The binder, an antibody Fv, covers a surface of an EthD domain-containing protein from Alphaproteobacteria that is formed by a helical stretch, the edge of a strand and neighbouring loops. Everything said here about structure and binding comes from computational prediction, with nothing measured.

Target sequence: MAHATLIVTCSGGTYFDRDHYVDVHLPLALACWQRHGLESASAYFPRDADATDVSVGIYRFRDEDALHAALASAETEAVMADVPRFTDATVSRIVGTPL

Starting design: VH: QVQLKESGPGLVAPSQSLSITCTVSGFSLSLYEVSWIRQPPGKGLEWLGVILVDDKKRYNSAFLSRLSISKDNSKSQVFLKMNSLQTDDTAIYYCVREKHLRFDVWGAGTTVTVSS VL: DVLMTQTPLSLPVSLGDQASISCRSSQSLLLLDIYNYLEWYLQKPGQSPQLLIYKATNRFSGVPDRFSGSGSGTDFTLKINRVEAEDLGLYYCFQLLHRTWTFGGGTKLEIK

This is the structural model for those sequences.
Amino acid sequence: MAHATLIVTCSGGTYFDRDHYVDVHLPLALACWQRHGLESASAYFPRDADATDVSVGIYRFRDEDALHAALASAETEAVMADVPRFTDATVSRIVGTPL
Amino acid sequence: QVQLKESGPGLVAPSQSLSITCTVSGFSLSLYEVSWIRQPPGKGLEWLGVILVDDKKRYNSAFLSRLSISKDNSKSQVFLKMNSLQTDDTAIYYCVREKHLRFDVWGAGTTVTVSS
Amino acid sequence: DVLMTQTPLSLPVSLGDQASISCRSSQSLLLLDIYNYLEWYLQKPGQSPQLLIYKATNRFSGVPDRFSGSGSGTDFTLKINRVEAEDLGLYYCFQLLHRTWTFGGGTKLEIK
């Protein structure tokens, strides 16, 4: 059974509230998706001044079926409703499997 | 039972400030956000801003320099203040309850007329 | 700011007709391929607006099933299967993704 990781990258936009993302959004995602196999959620922010204020969110799930169930769940409504609270950036995602 | 009620000055002279109080009942401001929306006569709806449960605010970019939203959870009140009123600020002003981006309960609105 | 364009501006109908209102956004309202930040509101004559549809397609509690929302990204439609007298008024689409949240210009549903 291979773990699945949702990698969410935010780029551009006019604002990104890092404190809200770390202190509110990630705990919200854990509370909503833990029942769907979310094991951890963490954030990374660029250190270099020439990077746009891009964030990377790392969401580790038990397996790929768990990730798909989480994204399709009713609980996802609360997670997505929180996004405009901290950013208007372009959001992209990658689903990855660690070796 | 869930209600929002706006109370404002009615008539205001140009260049003056507007203050509107939204008194809420049947829900807690610690659990729901409140947005302010206005509707000029014969025109559409315009979102002005929101105050979040943690007191953070987001404002319509056109109003950043003259709009302030605040609240007092213990009094169940949300406050709108707008400076430097002009005649095109004449509108019905609504306070609106919000959770998860849904504006589910609206006040009846209060009409503000800006005229000399 | 995101421009929300509604068509038509005025929609005269007979009771029992099907009605269709279009909303187009100048920027995509779809995030992560799973969430459209688009809502529909009805303002009946002399009343405050009321929520009909959220997430582009979900009926809000108590909204009759003759109302349906469809579309994704930049193009959205509200349909009323069989118009009733209580459905008359102003319809607004509303985006809640981009910084300044913006309403469409409105569509007046009225009896011909």

Residues are numbered sequentially along each chain, without an antibody numbering scheme. At the outset, the heavy chain gathers around target Arg85, while light-chain CDR-L1 lies over target Met80 and Val91.

## Heavy-chain 33 and light-chain 99

The model suggests that heavy-chain Glu33→Asp with light-chain Arg99→Leu raises affinity over the starting design. The shorter Asp33 gives up packing against target Arg85 but keeps the salt bridge, and Leu99 packs on target Tyr15 as arginine did. An uncharged side chain may suit that ring better, although neither replacement is isolated. This variant becomes the current lead.

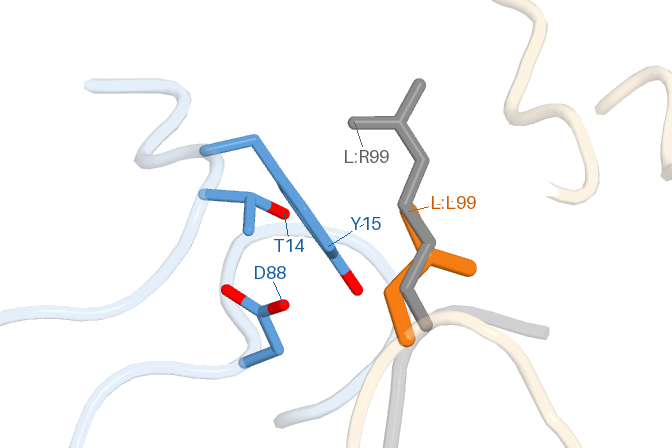
Light-chain Arg99→Leu beside target Thr14, Tyr15 and Asp88, with the old side chain gray, the new one orange and target residues blue. These views use one predicted model apiece and draw its polar contacts as dashes; the description keeps to bonds found in a majority of the models.

## Heavy-chain 53 and 103

The sequence containing heavy-chain Val53→Thr and Phe103→Met is predicted to bind far more loosely than the current lead. Position 53 only grazes target Arg85 in either form, and position 103 makes no lasting contact, so the interface does not explain the loss.

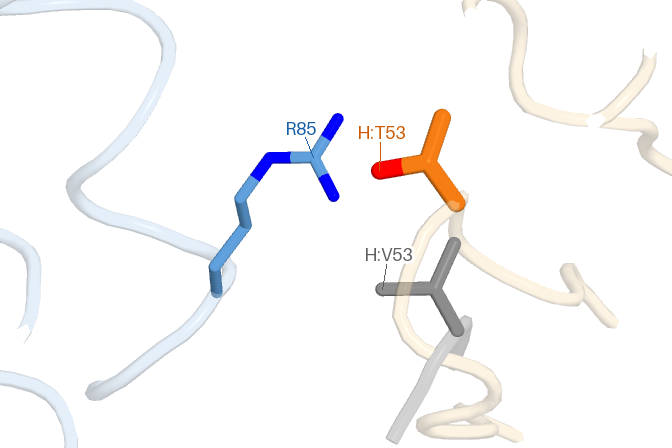
Heavy-chain Val53→Thr near target Arg85.

## Light-chain 35

With light-chain Tyr35→Phe, the Fv becomes a much weaker binder in the model. Tyr35 packs against target Glu77 and Met80, whereas the variant has no reliable placement. Only a hydroxyl is removed, which suggests that a polar tip matters beside the acidic glutamate.

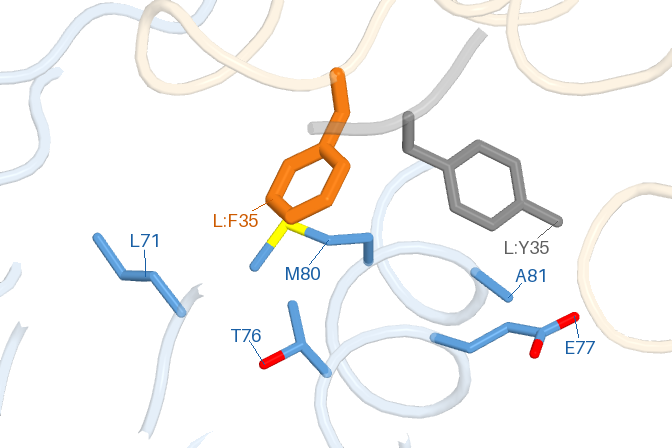
Light-chain Tyr35→Phe among target Leu71, Thr76, Glu77, Met80 and Ala81.

## Light-chain 98

For light-chain His98→Lys, the model expects binding to rise. Histidine in this CDR-L3 position hardly reaches target Asp88, but the longer, flexible lysine hydrogen-bonds to its backbone, a plausible source of the gain. Light-chain Ile34 also regains packing on target Met80, lost with the first variant. Lys98 joins the current lead.

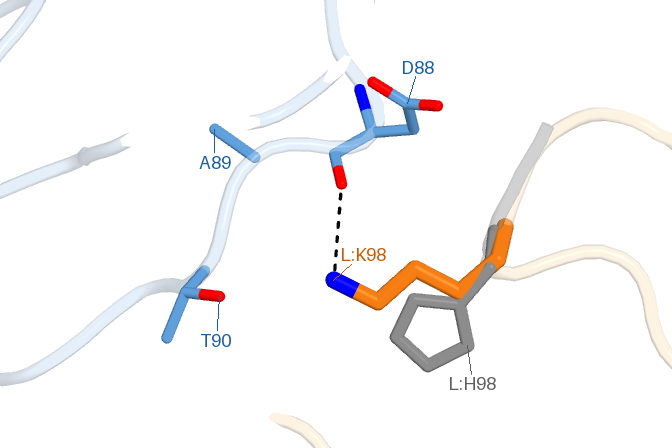
Light-chain His98→Lys beside target Asp88, Ala89 and Thr90.

## Heavy-chain 101 and light-chain 54

The variant with heavy-chain Leu101→Phe and light-chain Tyr54→Asn is predicted to bind far less tightly. Leu101 in CDR-H3 rests on target Ala81 and Pro84, while framework Tyr54 merely brushes target Glu77. No dependable pose remains. Phenylalanine may crowd the helix, but either replacement could be responsible.

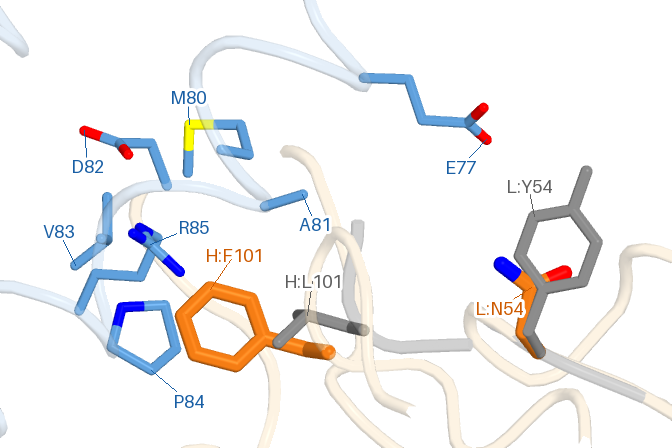
Heavy-chain Leu101→Phe and light-chain Tyr54→Asn, laid onto the earlier pose, with target Glu77 and Met80 through Arg85.

## Light-chain 32 and 54

Light-chain Leu32→Gln with Tyr54→Phe gives much looser computed binding. Leu32 packs on target Met80, Val91, Ser92 and Arg93. Glutamine loses Ser92, though its backbone hydrogen-bonds to Arg93, and Phe54 stays marginal to target Glu77. A polar amide may suit this largely nonpolar patch poorly, but the missing tyrosine hydroxyl could also matter.

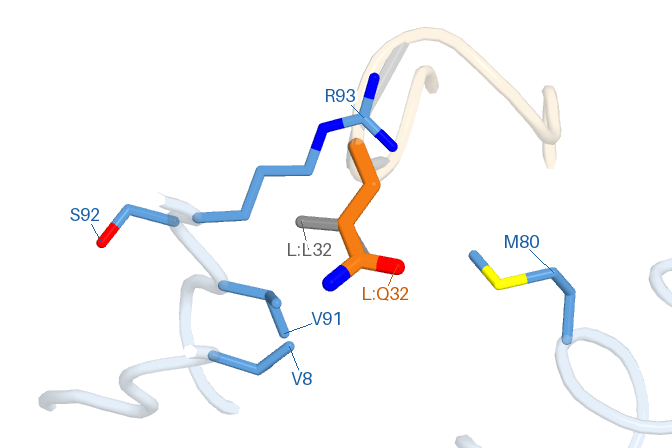
Light-chain Leu32→Gln with target Val8, Met80, Val91, Ser92 and Arg93.

## Light-chain 37

The model suggests that light-chain Tyr37→Arg leaves affinity far lower. Tyrosine hydrogen-bonds to the backbone of target Met80 and packs against Met80 and Pro84. With arginine the complex cannot be placed with confidence, probably because a flexible, charged chain cannot reproduce both ring and hydroxyl.

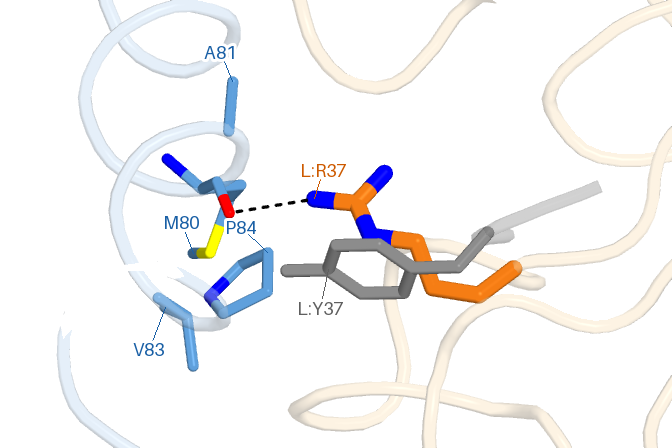
Light-chain Tyr37→Arg facing target Met80, Ala81, Val83 and Pro84.

## Heavy-chain 58 and light-chain 31

The sequence containing heavy-chain Arg58→Leu and light-chain Leu31→Ile is expected to bind far more loosely. Arg58 in CDR-H2 lies against target Tyr15 and hydrogen-bonds to the backbone of target Arg85, and Leu31 packs on target Met80, Val83 and Val91. The variant's pose is uncertain. Leucine's side chain cannot donate that hydrogen bond, though isoleucine's branching may contribute too.

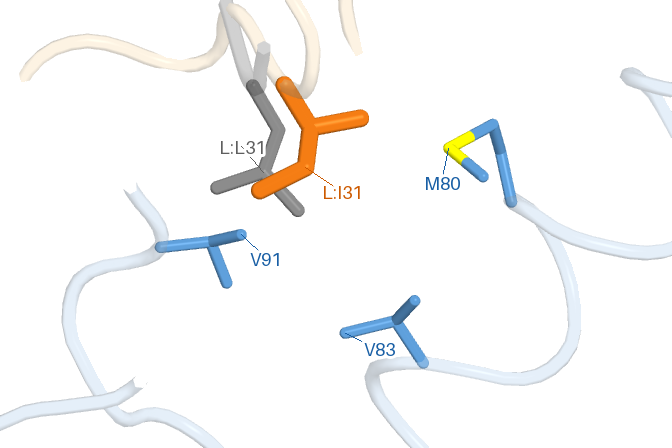
Light-chain Leu31→Ile with target Met80, Val83 and Val91.

## Heavy-chain 52 and 102

With heavy-chain Leu52→Thr and Arg102→Gln, the Fv is modelled as a much weaker binder. In the current lead these residues only skim target Arg85 and Glu77, respectively, yet the variant finds no trustworthy pose. Arg102 forms a salt bridge with Glu77 in the starting design, so its charge may matter.

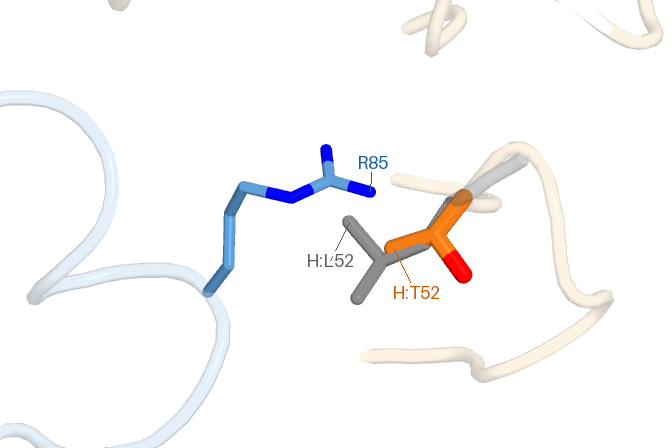
Heavy-chain Leu52→Thr, laid onto the earlier pose, near target Arg85.

## Light-chain 32 and 99

For light-chain Leu32→Phe with Leu99→Thr, the model expects binding to fall. Phe32 reaches further, to target Leu6 and Val8, but loses target Ser92. Thr99 surrenders leucine's packing on target Tyr15 and its backbone hydrogen bond to target Asp88. Those losses may outweigh the ring's wider reach.

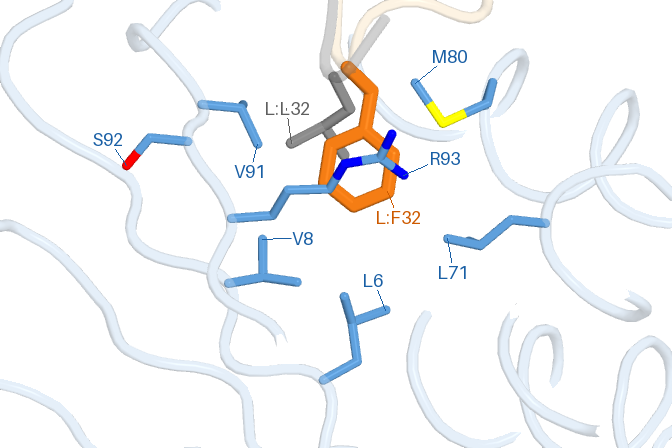
Light-chain Leu32→Phe among target Leu6, Val8, Leu71, Met80, Val91, Ser92 and Arg93.

## Heavy-chain 58 and light-chain 31 again

The variant with heavy-chain Arg58→Ser and light-chain Leu31→Phe is predicted to bind far less tightly, and no credible pose emerges. Serine is probably too short to span target Tyr15 and Arg85, while phenylalanine may overfill the space by target Met80 and Val91. The effects cannot be separated.

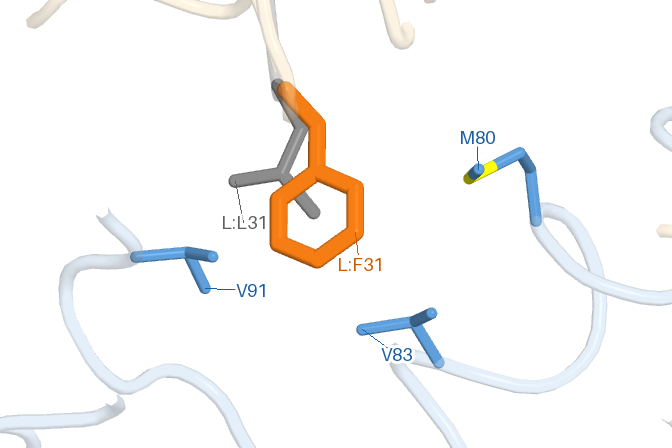
Light-chain Leu31→Phe against target Met80, Val83 and Val91.

## Light-chain 54

Light-chain Tyr54→Leu alone gives much looser computed binding. The faint contact with target Glu77 disappears and the Fv adopts a different pose. So small a contact hardly explains the result, and Tyr54 may instead support the binding loops. Its loss could therefore account for both earlier variants that replace it.

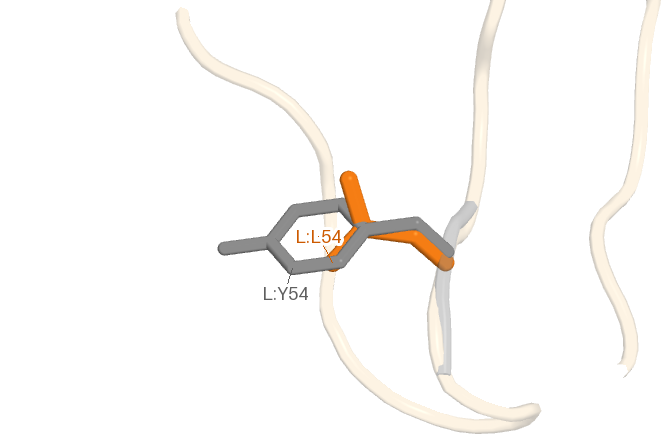
Light-chain Tyr54→Leu, with the old binder laid onto the new pose and no target residue close enough to draw.

## Heavy-chain 100

The model suggests that heavy-chain His100→Tyr leaves affinity about where it was. Histidine in this CDR-H3 position scarcely meets target Ala81, whereas tyrosine packs on Ala78 and Ala81. Covering these alanines appears insufficient by itself, and the current lead keeps histidine.

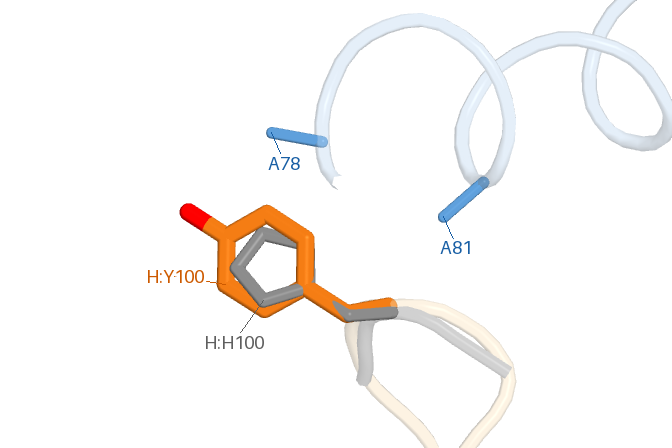
Heavy-chain His100→Tyr over target Ala78 and Ala81.

## Light-chain 33 and 96

The sequence containing light-chain Asp33→Glu and Leu96→Ile is predicted to bind far more loosely. The original residues lie at the fringes of target Arg93 and Pro84, respectively, and the variant has no well-defined pose. Such slight contacts do not explain the loss, which may reflect altered loop shape.

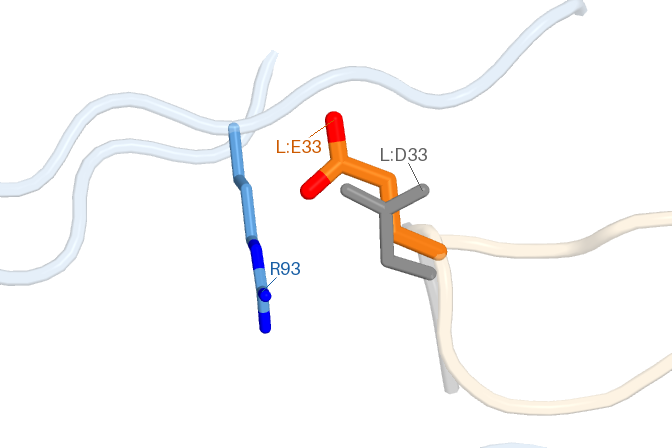
Light-chain Asp33→Glu near target Arg93.

## Heavy-chain 53 and 100

With heavy-chain Val53→Thr and His100→Met, the Fv becomes a stronger binder in the model. Thr53 now hydrogen-bonds to target Arg85, which valine's side chain cannot do, and flexible Met100 packs along target Glu77, Ala78 and Ala81. Either may supply the gain, and both enter the current lead. The earlier loss with Thr53 now points towards Phe103→Met, although the background differs.

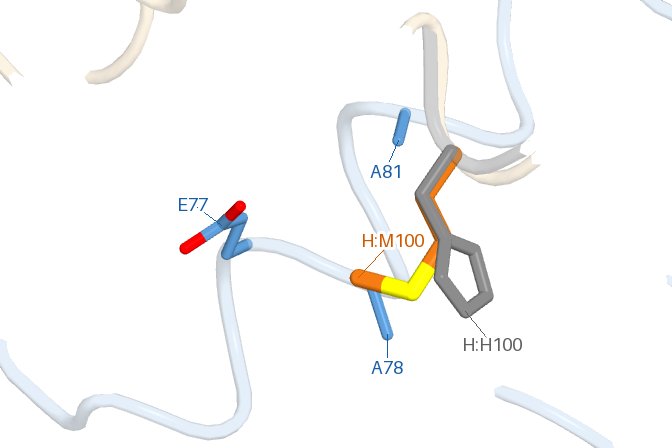
Heavy-chain His100→Met along target Glu77, Ala78 and Ala81.

## Heavy-chain 58 and 101

For heavy-chain Arg58→Tyr with Leu101→Arg, the model expects binding to fall steeply. Tyr58 still packs on target Tyr15 but loses the hydrogen bond to the target Arg85 backbone. Arg101 keeps target Ala81 but loses Pro84, placing a charge at a nonpolar site. Both changes plausibly hurt.

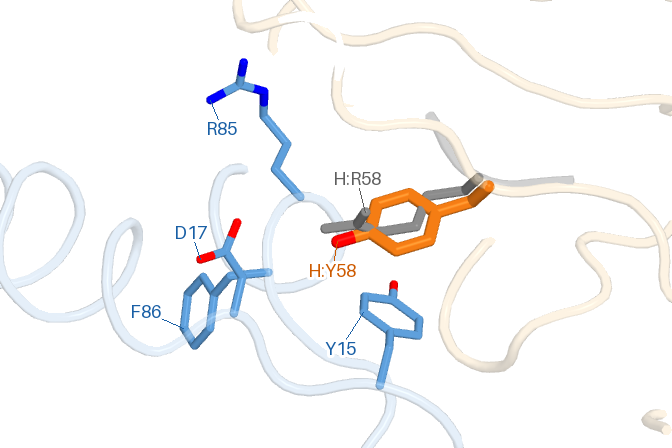
Heavy-chain Arg58→Tyr with target Tyr15, Asp17, Arg85 and Phe86.

## Heavy-chain 58

The heavy-chain Arg58→Leu variant is predicted to bind far less tightly, with no convincing pose. This replacement thus suffices for a large loss, so light-chain Ile31 need not have caused the earlier one. Arginine's ability to lie along target Tyr15 while reaching the target Arg85 backbone would explain why leucine, serine and tyrosine variants all fare poorly.

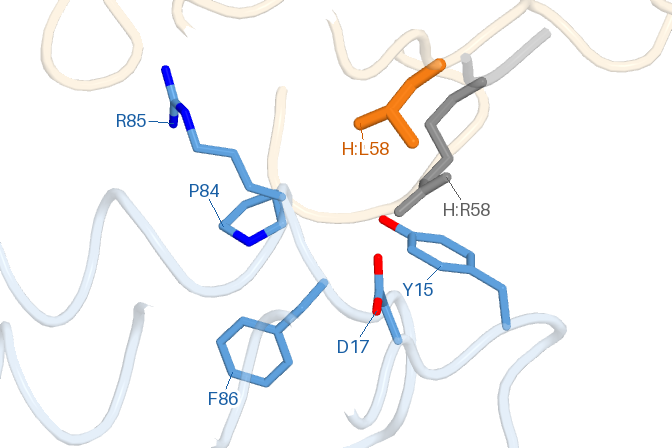
Heavy-chain Arg58→Leu amid target Tyr15, Asp17, Pro84, Arg85 and Phe86.

## Light-chain 31

Light-chain Leu31→Thr gives computed binding much like that of the current lead. Threonine preserves the packing on target Met80 and Val91, and light-chain Lys98 gains a hydrogen bond to target Thr90. A smaller side chain appears adequate here, but the replacement is not carried forward.

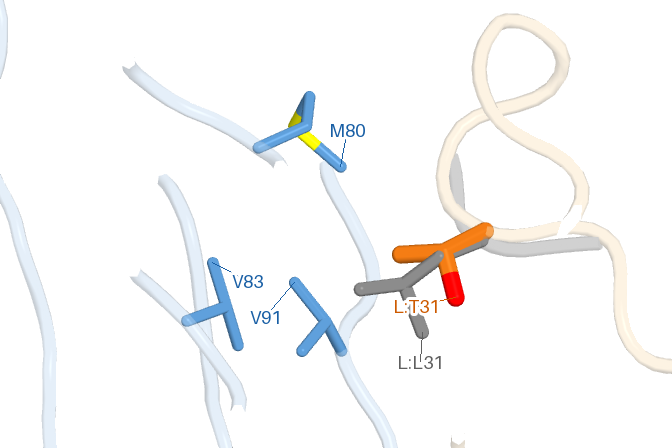
Light-chain Leu31→Thr beside target Met80, Val83 and Val91.

## What the target asks of a binder

The best design carries heavy-chain Glu33→Asp, Val53→Thr and His100→Met with light-chain His98→Lys and Arg99→Leu. It has a confidently modelled interface and is predicted to bind far better than the starting design.

Final design: VH: QVQLKESGPGLVAPSQSLSITCTVSGFSLSLYDVSWIRQPPGKGLEWLGVILTDDKKRYNSAFLSRLSISKDNSKSQVFLKMNSLQTDDTAIYYCVREKMLRFDVWGAGTTVTVSS VL: DVLMTQTPLSLPVSLGDQASISCRSSQSLLLLDIYNYLEWYLQKPGQSPQLLIYKATNRFSGVPDRFSGSGSGTDFTLKINRVEAEDLGLYYCFQLLKLTWTFGGGTKLEIK

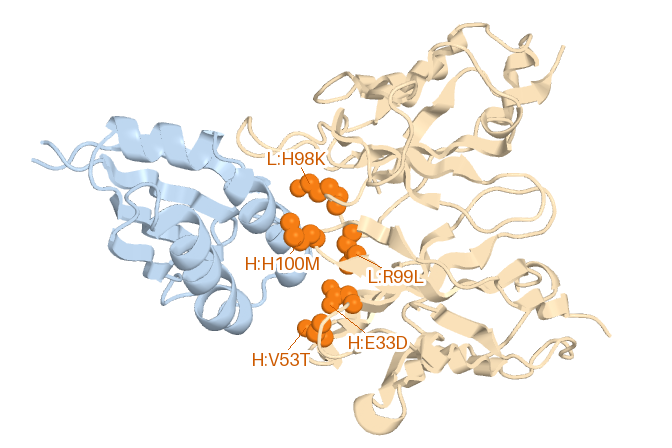
The final complex, with the target pale blue, the binder pale orange and side chains that differ from the start as orange spheres.

Around target Arg85, the predictions favor polar partners: an acid at heavy-chain 33, a hydroxyl at 53 and arginine at 58. Heavy-chain Lys56 and Arg102 answer target Asp17 and Glu77 with positive charges. Along the helix, they favor flexible nonpolar side chains, heavy-chain Met100 and Leu101.

Target Met80 is the centre of the light-chain site, where the predictions favor tyrosines at light-chain 35 and 37, leucine at 32, and leucine or threonine at 31. Light-chain Lys98 reaches the target Asp88 backbone, and Leu99 covers target Tyr15.

The clearest changes to avoid are replacements of heavy-chain Arg58 and light-chain Tyr35, Tyr37 or Tyr54, each costly alone. Paired variants also caution against bulk or charge at heavy-chain 101 and against disturbing heavy-chain Phe103. Added contact does not guarantee better predicted binding, and a residue with little contact may still be needed.